# Side chains at an interface: a minibinder for a MerR-type protein

The target is an HTH merR-type domain-containing protein from Bacillales.

Target sequence: MKIGELSRETGASIRSIRHYEKQKLITAIRMENGYREFNESDIERIKTIQNYLTLGLTTLEIKQVLDCQLQYGDAETDENCETEMQGQYEEKLDEIKGKINALTDLQNRLEIQINKNERKS

Starting binder: SPSEALMLLRISLARDIFRIELQRFLAQEPDGDDGDGAEAADDRAIAALEQKLPNAIESIRRAFSQ

In silico complex, binder last:
Amino acid sequence: MKIGELSRETGASIRSIRHYEKQKLITAIRMENGYREFNESDIERIKTIQNYLTLGLTTLEIKQVLDCQLQYGDAETDENCETEMQGQYEEKLDEIKGKINALTDLQNRLEIQINKNERKS
Amino acid sequence: SPSEALMLLRISLARDIFRIELQRFLAQEPDGDDGDGAEAADDRAIAALEQKLPNAIESIRRAFSQ
Repeated sequence: MKIGELSRETGASIRSIRHYEKQKLITAIRMENGYREFNESDIERIKTIQNYLTLGLTTLEIKQVLDCQLQYGDAETDENCETEMQGQYEEKLDEIKGKINALTDLQNRLEIQINKNERKS
Repeated sequence: SPSEALMLLRISLARDIFRIELQRFLAQEPDGDDGDGAEAADDRAIAALEQKLPNAIESIRRAFSQ
């Protein structure tokens, strides 16, 4: 299928699809005129990429999961890749918790300072 | 150190903002000016965004070293 049909089927913009291909998350067949052609399996692959992006994963992290299938082959690849992905979810969650803790510390320090200024009045 | 912790937080948030800006640009449909080259123009725009991040990080580090 052409890039326009893939865009309509996935809701991904043409810019996004080009970017995913340049980042090697999907593979297009290049026609002699330079146009891209894609498989129907790329529909589900793009929907998977979109889901990982909403969870805050980088394209590098996503590429690692997607490349897992090339190492192991068949249906067992999907279960191994889900296990690898669980580890990456946990790392992403820890990163987010660290940011929340740092912002909470800043909030607390400002609240202390505001309370000091109120006592001076 | 509290100052180093604040610097590292700002760098981390700068990376988040860059990801959001890139995703926002990618979500837009291509804008062709009168023909071919829309993909090349998009490649240049993405490269420009990618350059903003190391510049922002350098600026943050400089602010905390003084």

All structures and binding effects here are model predictions, and experiments might show otherwise.

## Round 1: P2W+F25Y+D33E+E39D

In binder helix 1, Pro2 grazes target Arg109, while Phe25 packs against target Arg15 and makes a backbone hydrogen bond with it. Loop residue Asp33 has no steady partner. Glu39, in helix 2, forms salt bridges with target Arg18, Lys22 and Arg36.

The variant is expected to be a stronger binder and becomes the working design. The pose shifts: Trp2 lies against target Asp105, Leu106 and Arg109, Tyr25 keeps its contacts, Glu33 reaches Ile14 and Arg18, and Asp39 pairs with Arg30 and Arg36. Binder Asp34 also settles against target Ile3, Tyr35 and Arg36. The added packing plausibly helps, though no swap can be credited alone.

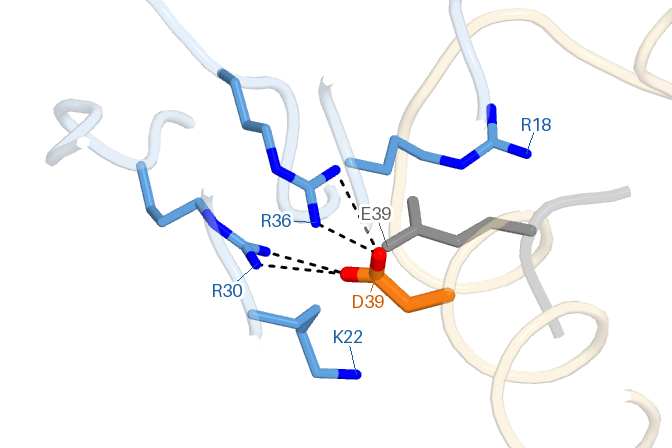
E39D beside target Arg18, Lys22, Arg30 and Arg36, with the old side chain gray, the new one orange and target residues blue. In every panel, a dashed line is a polar contact in that particular model; some don't hold up in repeat predictions, and the text doesn't count them.

## Round 2: R19Y+L26F

Both positions lie in helix 1. Arg19 sits near the like-charged target Lys99, while Leu26 packs against target Arg15 and His19 and makes a backbone hydrogen bond with Ser13.

Predicted affinity falls sharply. Tyr19 finds no steady partner, and binder Ser12 loses its hydrogen bond to target Lys99. Phe26 keeps leucine's contacts and adds a backbone bond with target Ser16, so the contacts hardly explain so large a drop.

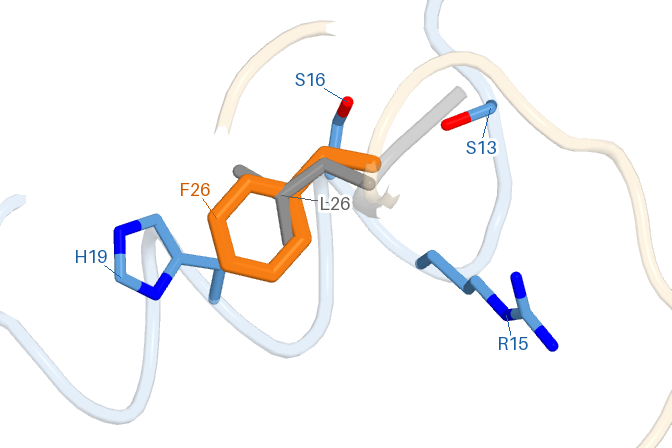
L26F with target Ser13, Arg15, Ser16 and His19.

## Round 3: R19E+E33D+D39E+A56S

Binder Arg19 is near target Lys99, Glu33 touches Ile14 and Arg18, and Asp39 pairs with Arg30 and Arg36. Ala56, in helix 2, has no steady contact.

This combination ranks far worse. Glu19 meets target Thr58, Glu39 adds a salt bridge to Lys22, and Ser56 stays unengaged. The shorter Asp33 loses target Ile14, while binder Asp36 and Ala38 lose contacts with Asn33 and Arg18, respectively. Extra charge pairing may not make up for a looser fit around the loop.

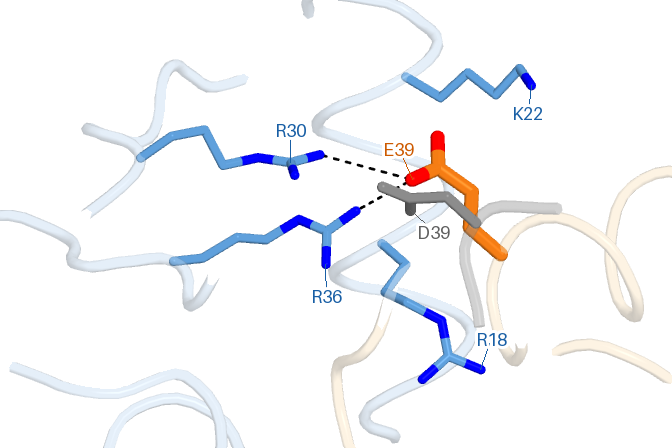
D39E with target Arg18, Lys22, Arg30 and Arg36.

## Round 4: L9Q+R19Y+Q28I+D42W

In helix 1, Leu9 packs against target Lys99, Ala102 and Leu103, and Arg19 lies near Lys99. The loop's Gln28 hydrogen-bonds to target Arg15, and Asp42 in helix 2 pairs with Arg18.

By the model, this variant is much less likely to bind, and it cannot be placed reliably. Putting a polar group on a hydrophobic patch while removing polar partners for arginines may account for this.

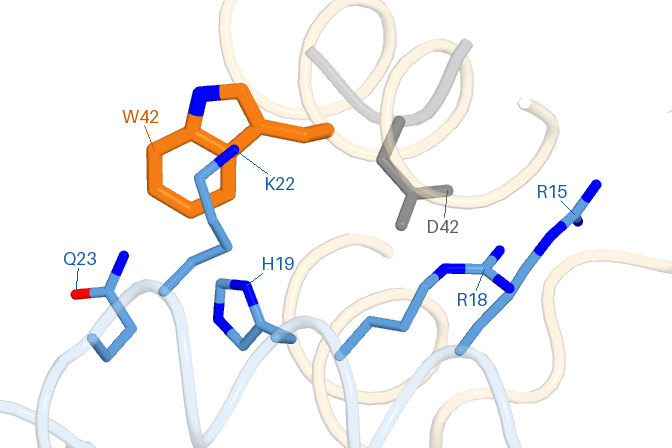
D42W, overlaid on the earlier pose, near target Arg15, Arg18 and Lys22.

## Round 5: Y25D+P30D+D34W+D39W

Binder Tyr25 rests on target Arg15, and the loop's Pro30 on Ile14. Asp34 packs against target Ile3 and Tyr35 and binds Arg36 through both a salt bridge and a bond to its backbone. Asp39 pairs with target Arg30 and Arg36.

The swaps are predicted to be strongly deleterious, leaving the binding mode uncertain. Tryptophan cannot replace either aspartate's charge, and the new aspartates offer little packing surface.

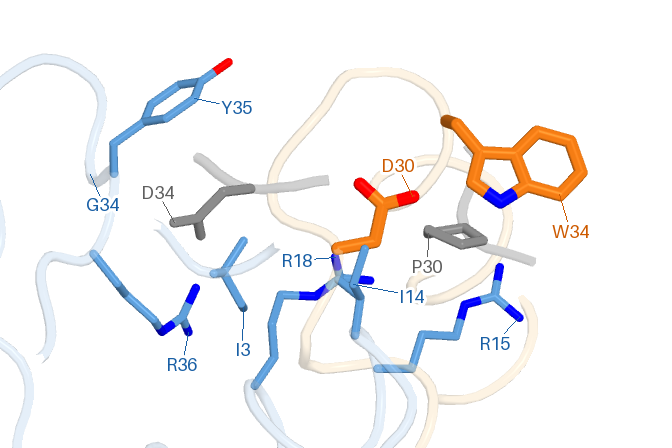
D34W+P30D, overlaid on the earlier pose, near target Ile3, Ile14, Tyr35 and Arg36.

## Round 6: D16Y+L26Y+Q28W+P30M

Asp16, in helix 1, pairs with target Lys99 but also lies near the like-charged Glu95. Binder Leu26, Gln28 and Pro30 together cover target Ser13, Ile14, Arg15 and His19.

The result is expected to be a much weaker binder, with no dependable pose. Larger side chains may crowd the surface around target Arg15, and tyrosine forfeits the salt bridge to Lys99.

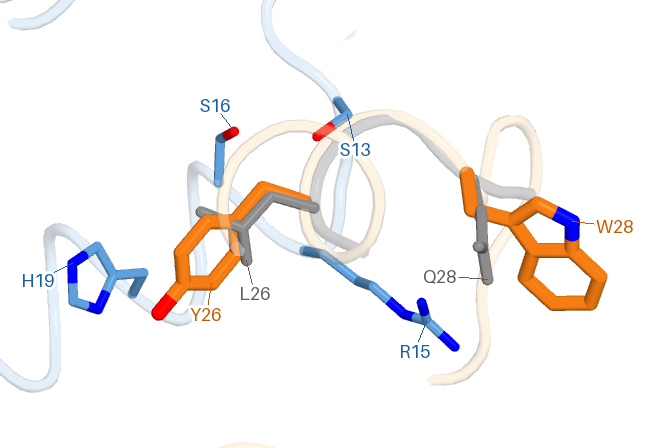
L26Y+Q28W with target Ser13, Arg15, Ser16 and His19.

## Round 7: L26K+A38G

Binder Leu26 lies against target Arg15 and His19, and Ala38, in helix 2, against Arg18.

The pair ranks far worse, and no clear pose emerges. Lysine would bring positive charge beside an arginine, while glycine removes a packing methyl group and tends to destabilize helices. Either could be responsible.

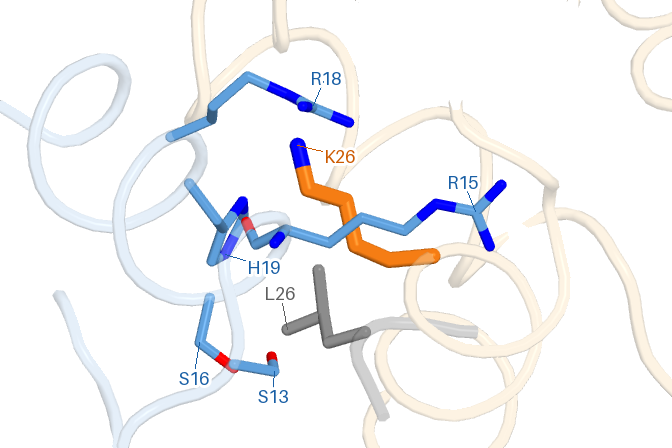
L26K, overlaid on the earlier pose, near target Arg15, Arg18 and His19.

## Round 8: A5R+G32E

Ala5, in helix 1, has no steady contact. Gly32, in the loop, makes a backbone hydrogen bond with target Arg18.

Predicted affinity rises, and both swaps enter the working design. Arg5 forms a salt bridge with target Asp105, and Glu32 preserves the backbone bond. Binder Pro30 gains packing against target Arg15, as does Glu33 against Ile3. Both the new charge pair and a snugger loop may contribute.

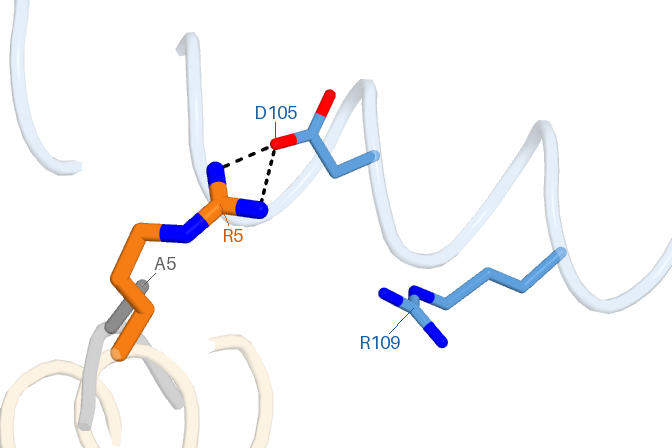
A5R with target Asp105 and Arg109.

## Round 9: W2P+R19E+D39E+A45V

Binder Trp2 covers target Asp105, Leu106 and Arg109, Arg19 now only brushes Thr58 and Glu95, and Asp39 pairs with Arg30 and Arg36. Ala45, in helix 2, has no steady partner.

This set is predicted to be deleterious. Pro2 merely skims the target, and neither Glu19 nor Val45 engages it. Glu39 keeps its salt bridges and adds packing on target Arg18, while binder Gln28 loses its bond to Arg15. Losing tryptophan's broad face is a plausible cause, though not an isolated one.

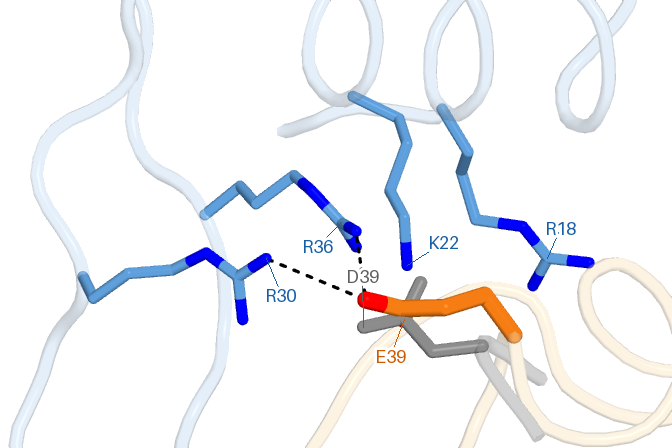
D39E with target Arg18, Lys22, Arg30 and Arg36.

## Round 10: L26M+E29N+E32Y+G35H

Binder Leu26 packs against target Arg15 and His19. In the loop, Glu29 grazes target Arg15, Glu32 makes a backbone bond with Arg18, and Gly35 skims Asn33, Gly34 and Tyr35.

Binding becomes much less likely by the model, which settles on no trustworthy pose. The loop loses negative charge beside a basic surface, and may also need glycine's flexibility.

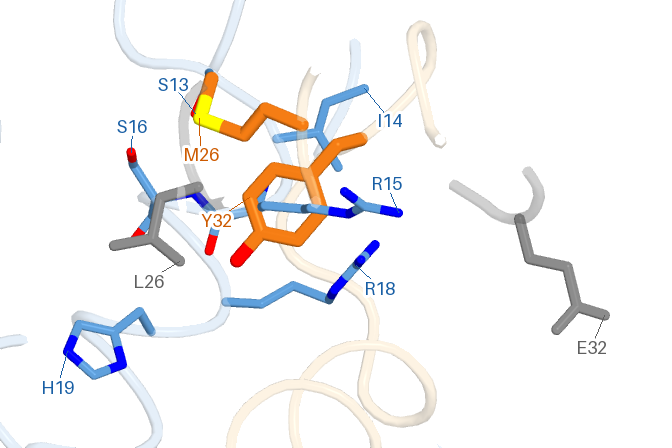
L26M+E32Y, overlaid on the earlier pose, near target Ile14, Arg15, Arg18 and His19.

## Round 11: S12A+D36E

Ser12, in helix 1, hydrogen-bonds to target Lys99. Asp36, in helix 2, packs against target Asn33, and their backbones hydrogen-bond.

The pair is predicted to be roughly neutral and is not carried forward. Ala12 and Glu36 make only glancing contacts, suggesting that the original interactions contribute little.

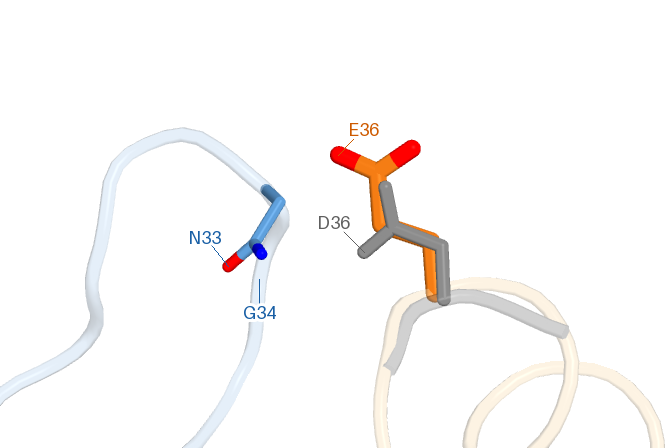
D36E with target Asn33 and Gly34.

## Round 12: L9M+S12F+E33D+D34S

Binder Leu9 and Ser12 meet the target helix around Lys99. Glu33 touches target Ile3, Ile14 and Arg18, and Asp34 engages Ile3, Tyr35 and Arg36.

Predicted affinity falls steeply, and the pose is unresolved. Phenylalanine may be too bulky at position 12, while the shortened loop side chains would sacrifice reach and, at 34, charge.

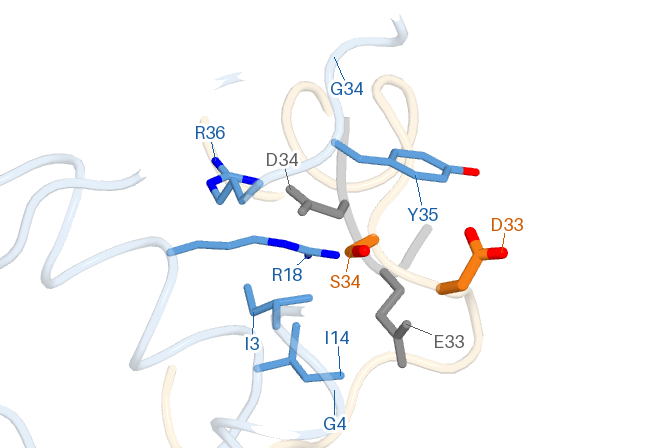
D34S+E33D with target Ile3, Ile14, Tyr35 and Arg36.

## Round 13: R5A+D31E+D34W+D36V

Binder Arg5 pairs with target Asp105, and the loop's Asp31 brushes Arg15. Asp34 binds target Arg36, and Asp36 contacts Asn33.

The variant ranks far worse. Ala5, Glu31 and Val36 have no steady partners, and Trp34 lies instead against target Ile14, Arg15 and Arg18. That new packing apparently cannot offset the lost salt bridges and Glu32's lost bond with target Arg18.

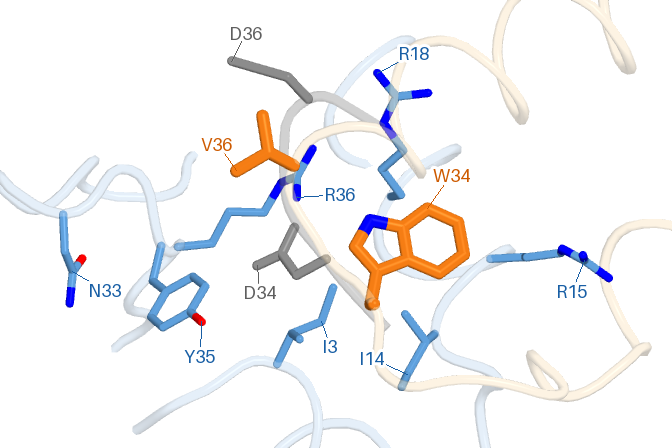
D34W+D36V with target Ile14, Arg15, Arg18, Asn33 and Arg36.

## Round 14: D16Y+P30F+E33I+D42W

Binder Asp16 and Asp42 pair with target Lys99 and Arg18, respectively. Pro30 and Glu33 both pack against target Ile14.

A much weaker binder is expected, and its placement is unreliable. Trading acids for bulky, uncharged groups probably suits this basic surface poorly.

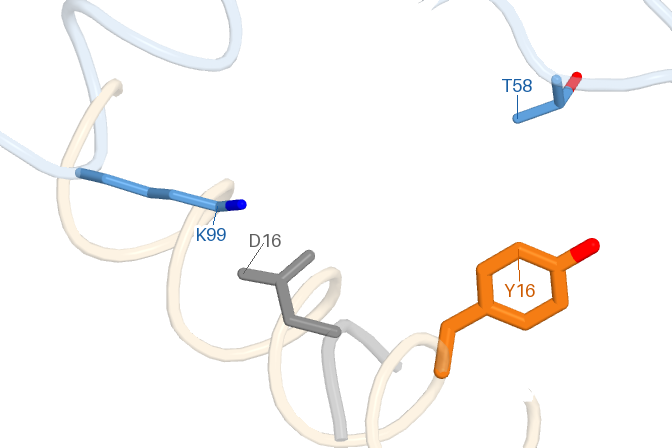
D16Y, overlaid on the earlier pose, near target Thr58 and Lys99.

## Round 15: E33Q+D34S

In the binder loop, Glu33 contacts target Ile3, Ile14 and Arg18, while Asp34 holds Ile3, Tyr35 and Arg36.

Together these swaps are predicted to be highly deleterious. Gln33 and Ser34 make only faint contact, and binder Glu32 and Asp36 lose their backbone bonds to the target. Since glutamine is about glutamate's size, the lost charges, or serine's short reach, probably unseat the loop.

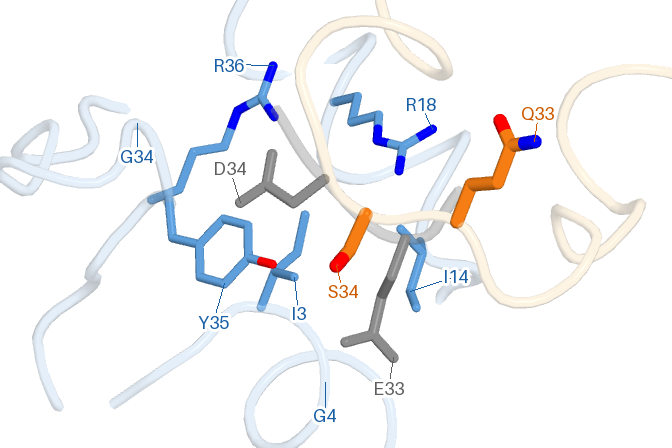
D34S+E33Q with target Ile3, Arg18, Tyr35 and Arg36.

## Round 16: R19H+P30I+E32Q+I46F

Binder Arg19 brushes target Thr58 and Glu95, Pro30 packs against Ile14 and Arg15, and Glu32 makes a backbone bond with Arg18. Ile46, in helix 2, grazes target His19.

The design ranks far worse. His19 and Phe46 on the binder have no steady contacts. Ile30 keeps only target Arg15, Gln32 trades Arg18 for Ile14, and Glu33 loses its packing. Without proline's rigidity or glutamate's charge, the loop may sit differently.

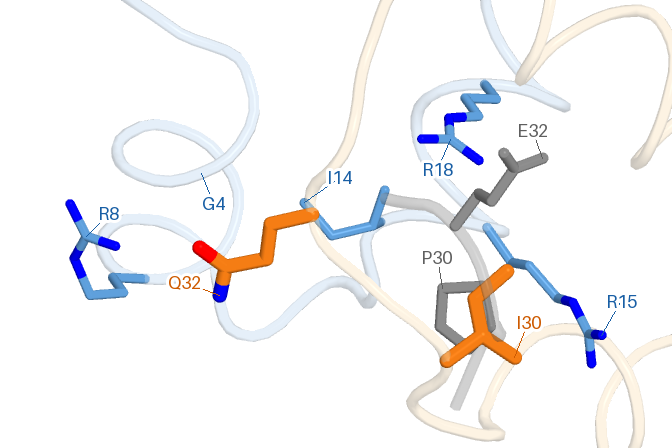
P30I+E32Q with target Ile14, Arg15 and Arg18.

## The final design and what the target wants

The best design comes from round 8 and carries P2W+A5R+F25Y+G32E+D33E+E39D. It ranks far better than the start, with a confidently predicted interface.

Final binder: SWSERLMLLRISLARDIFRIELQRYLAQEPDEEDGDGADAADDRAIAALEQKLPNAIESIRRAFSQ

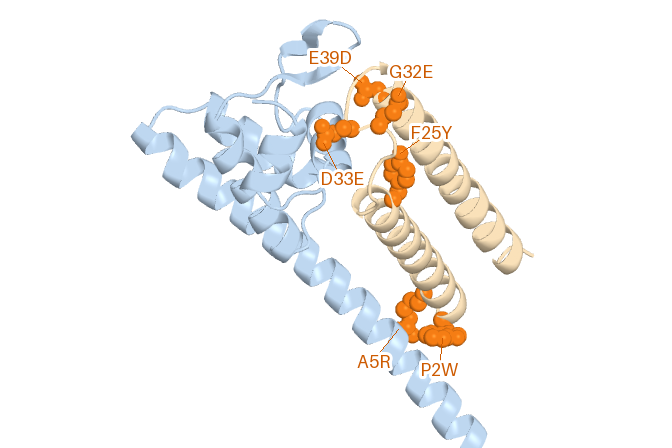
The final complex, with the target pale blue, the binder pale orange and side chains that differ from the start as orange spheres.

Because every round combines swaps, preferences at single positions remain inferences. Along the target helix from Lys99 to Arg109, the predictions favor a large aromatic at binder position 2, a positive charge at 5, leucine at 9 and an acid at 16. Position 12 accepts serine or alanine.

Around target Ile14, Arg15 and His19, they favor packing from Tyr25, Leu26 and Pro30, with a hydrogen bond from Gln28. Above all, they favor an acidic loop and helix 2: Glu32, Glu33, Asp34, Asp39, Asp42 and Asp43 meet a target surface bearing Arg18, Lys22, Arg30 and Arg36, with Glu33 and Asp34 also packing against Ile3.

The predictions argue against neutralizing the acids at 33 and 34, shortening Glu33, or trading interface acids for bulky hydrophobic groups. Every variant that replaces Leu26 or Pro30 also ranks far worse, so both are best left in place.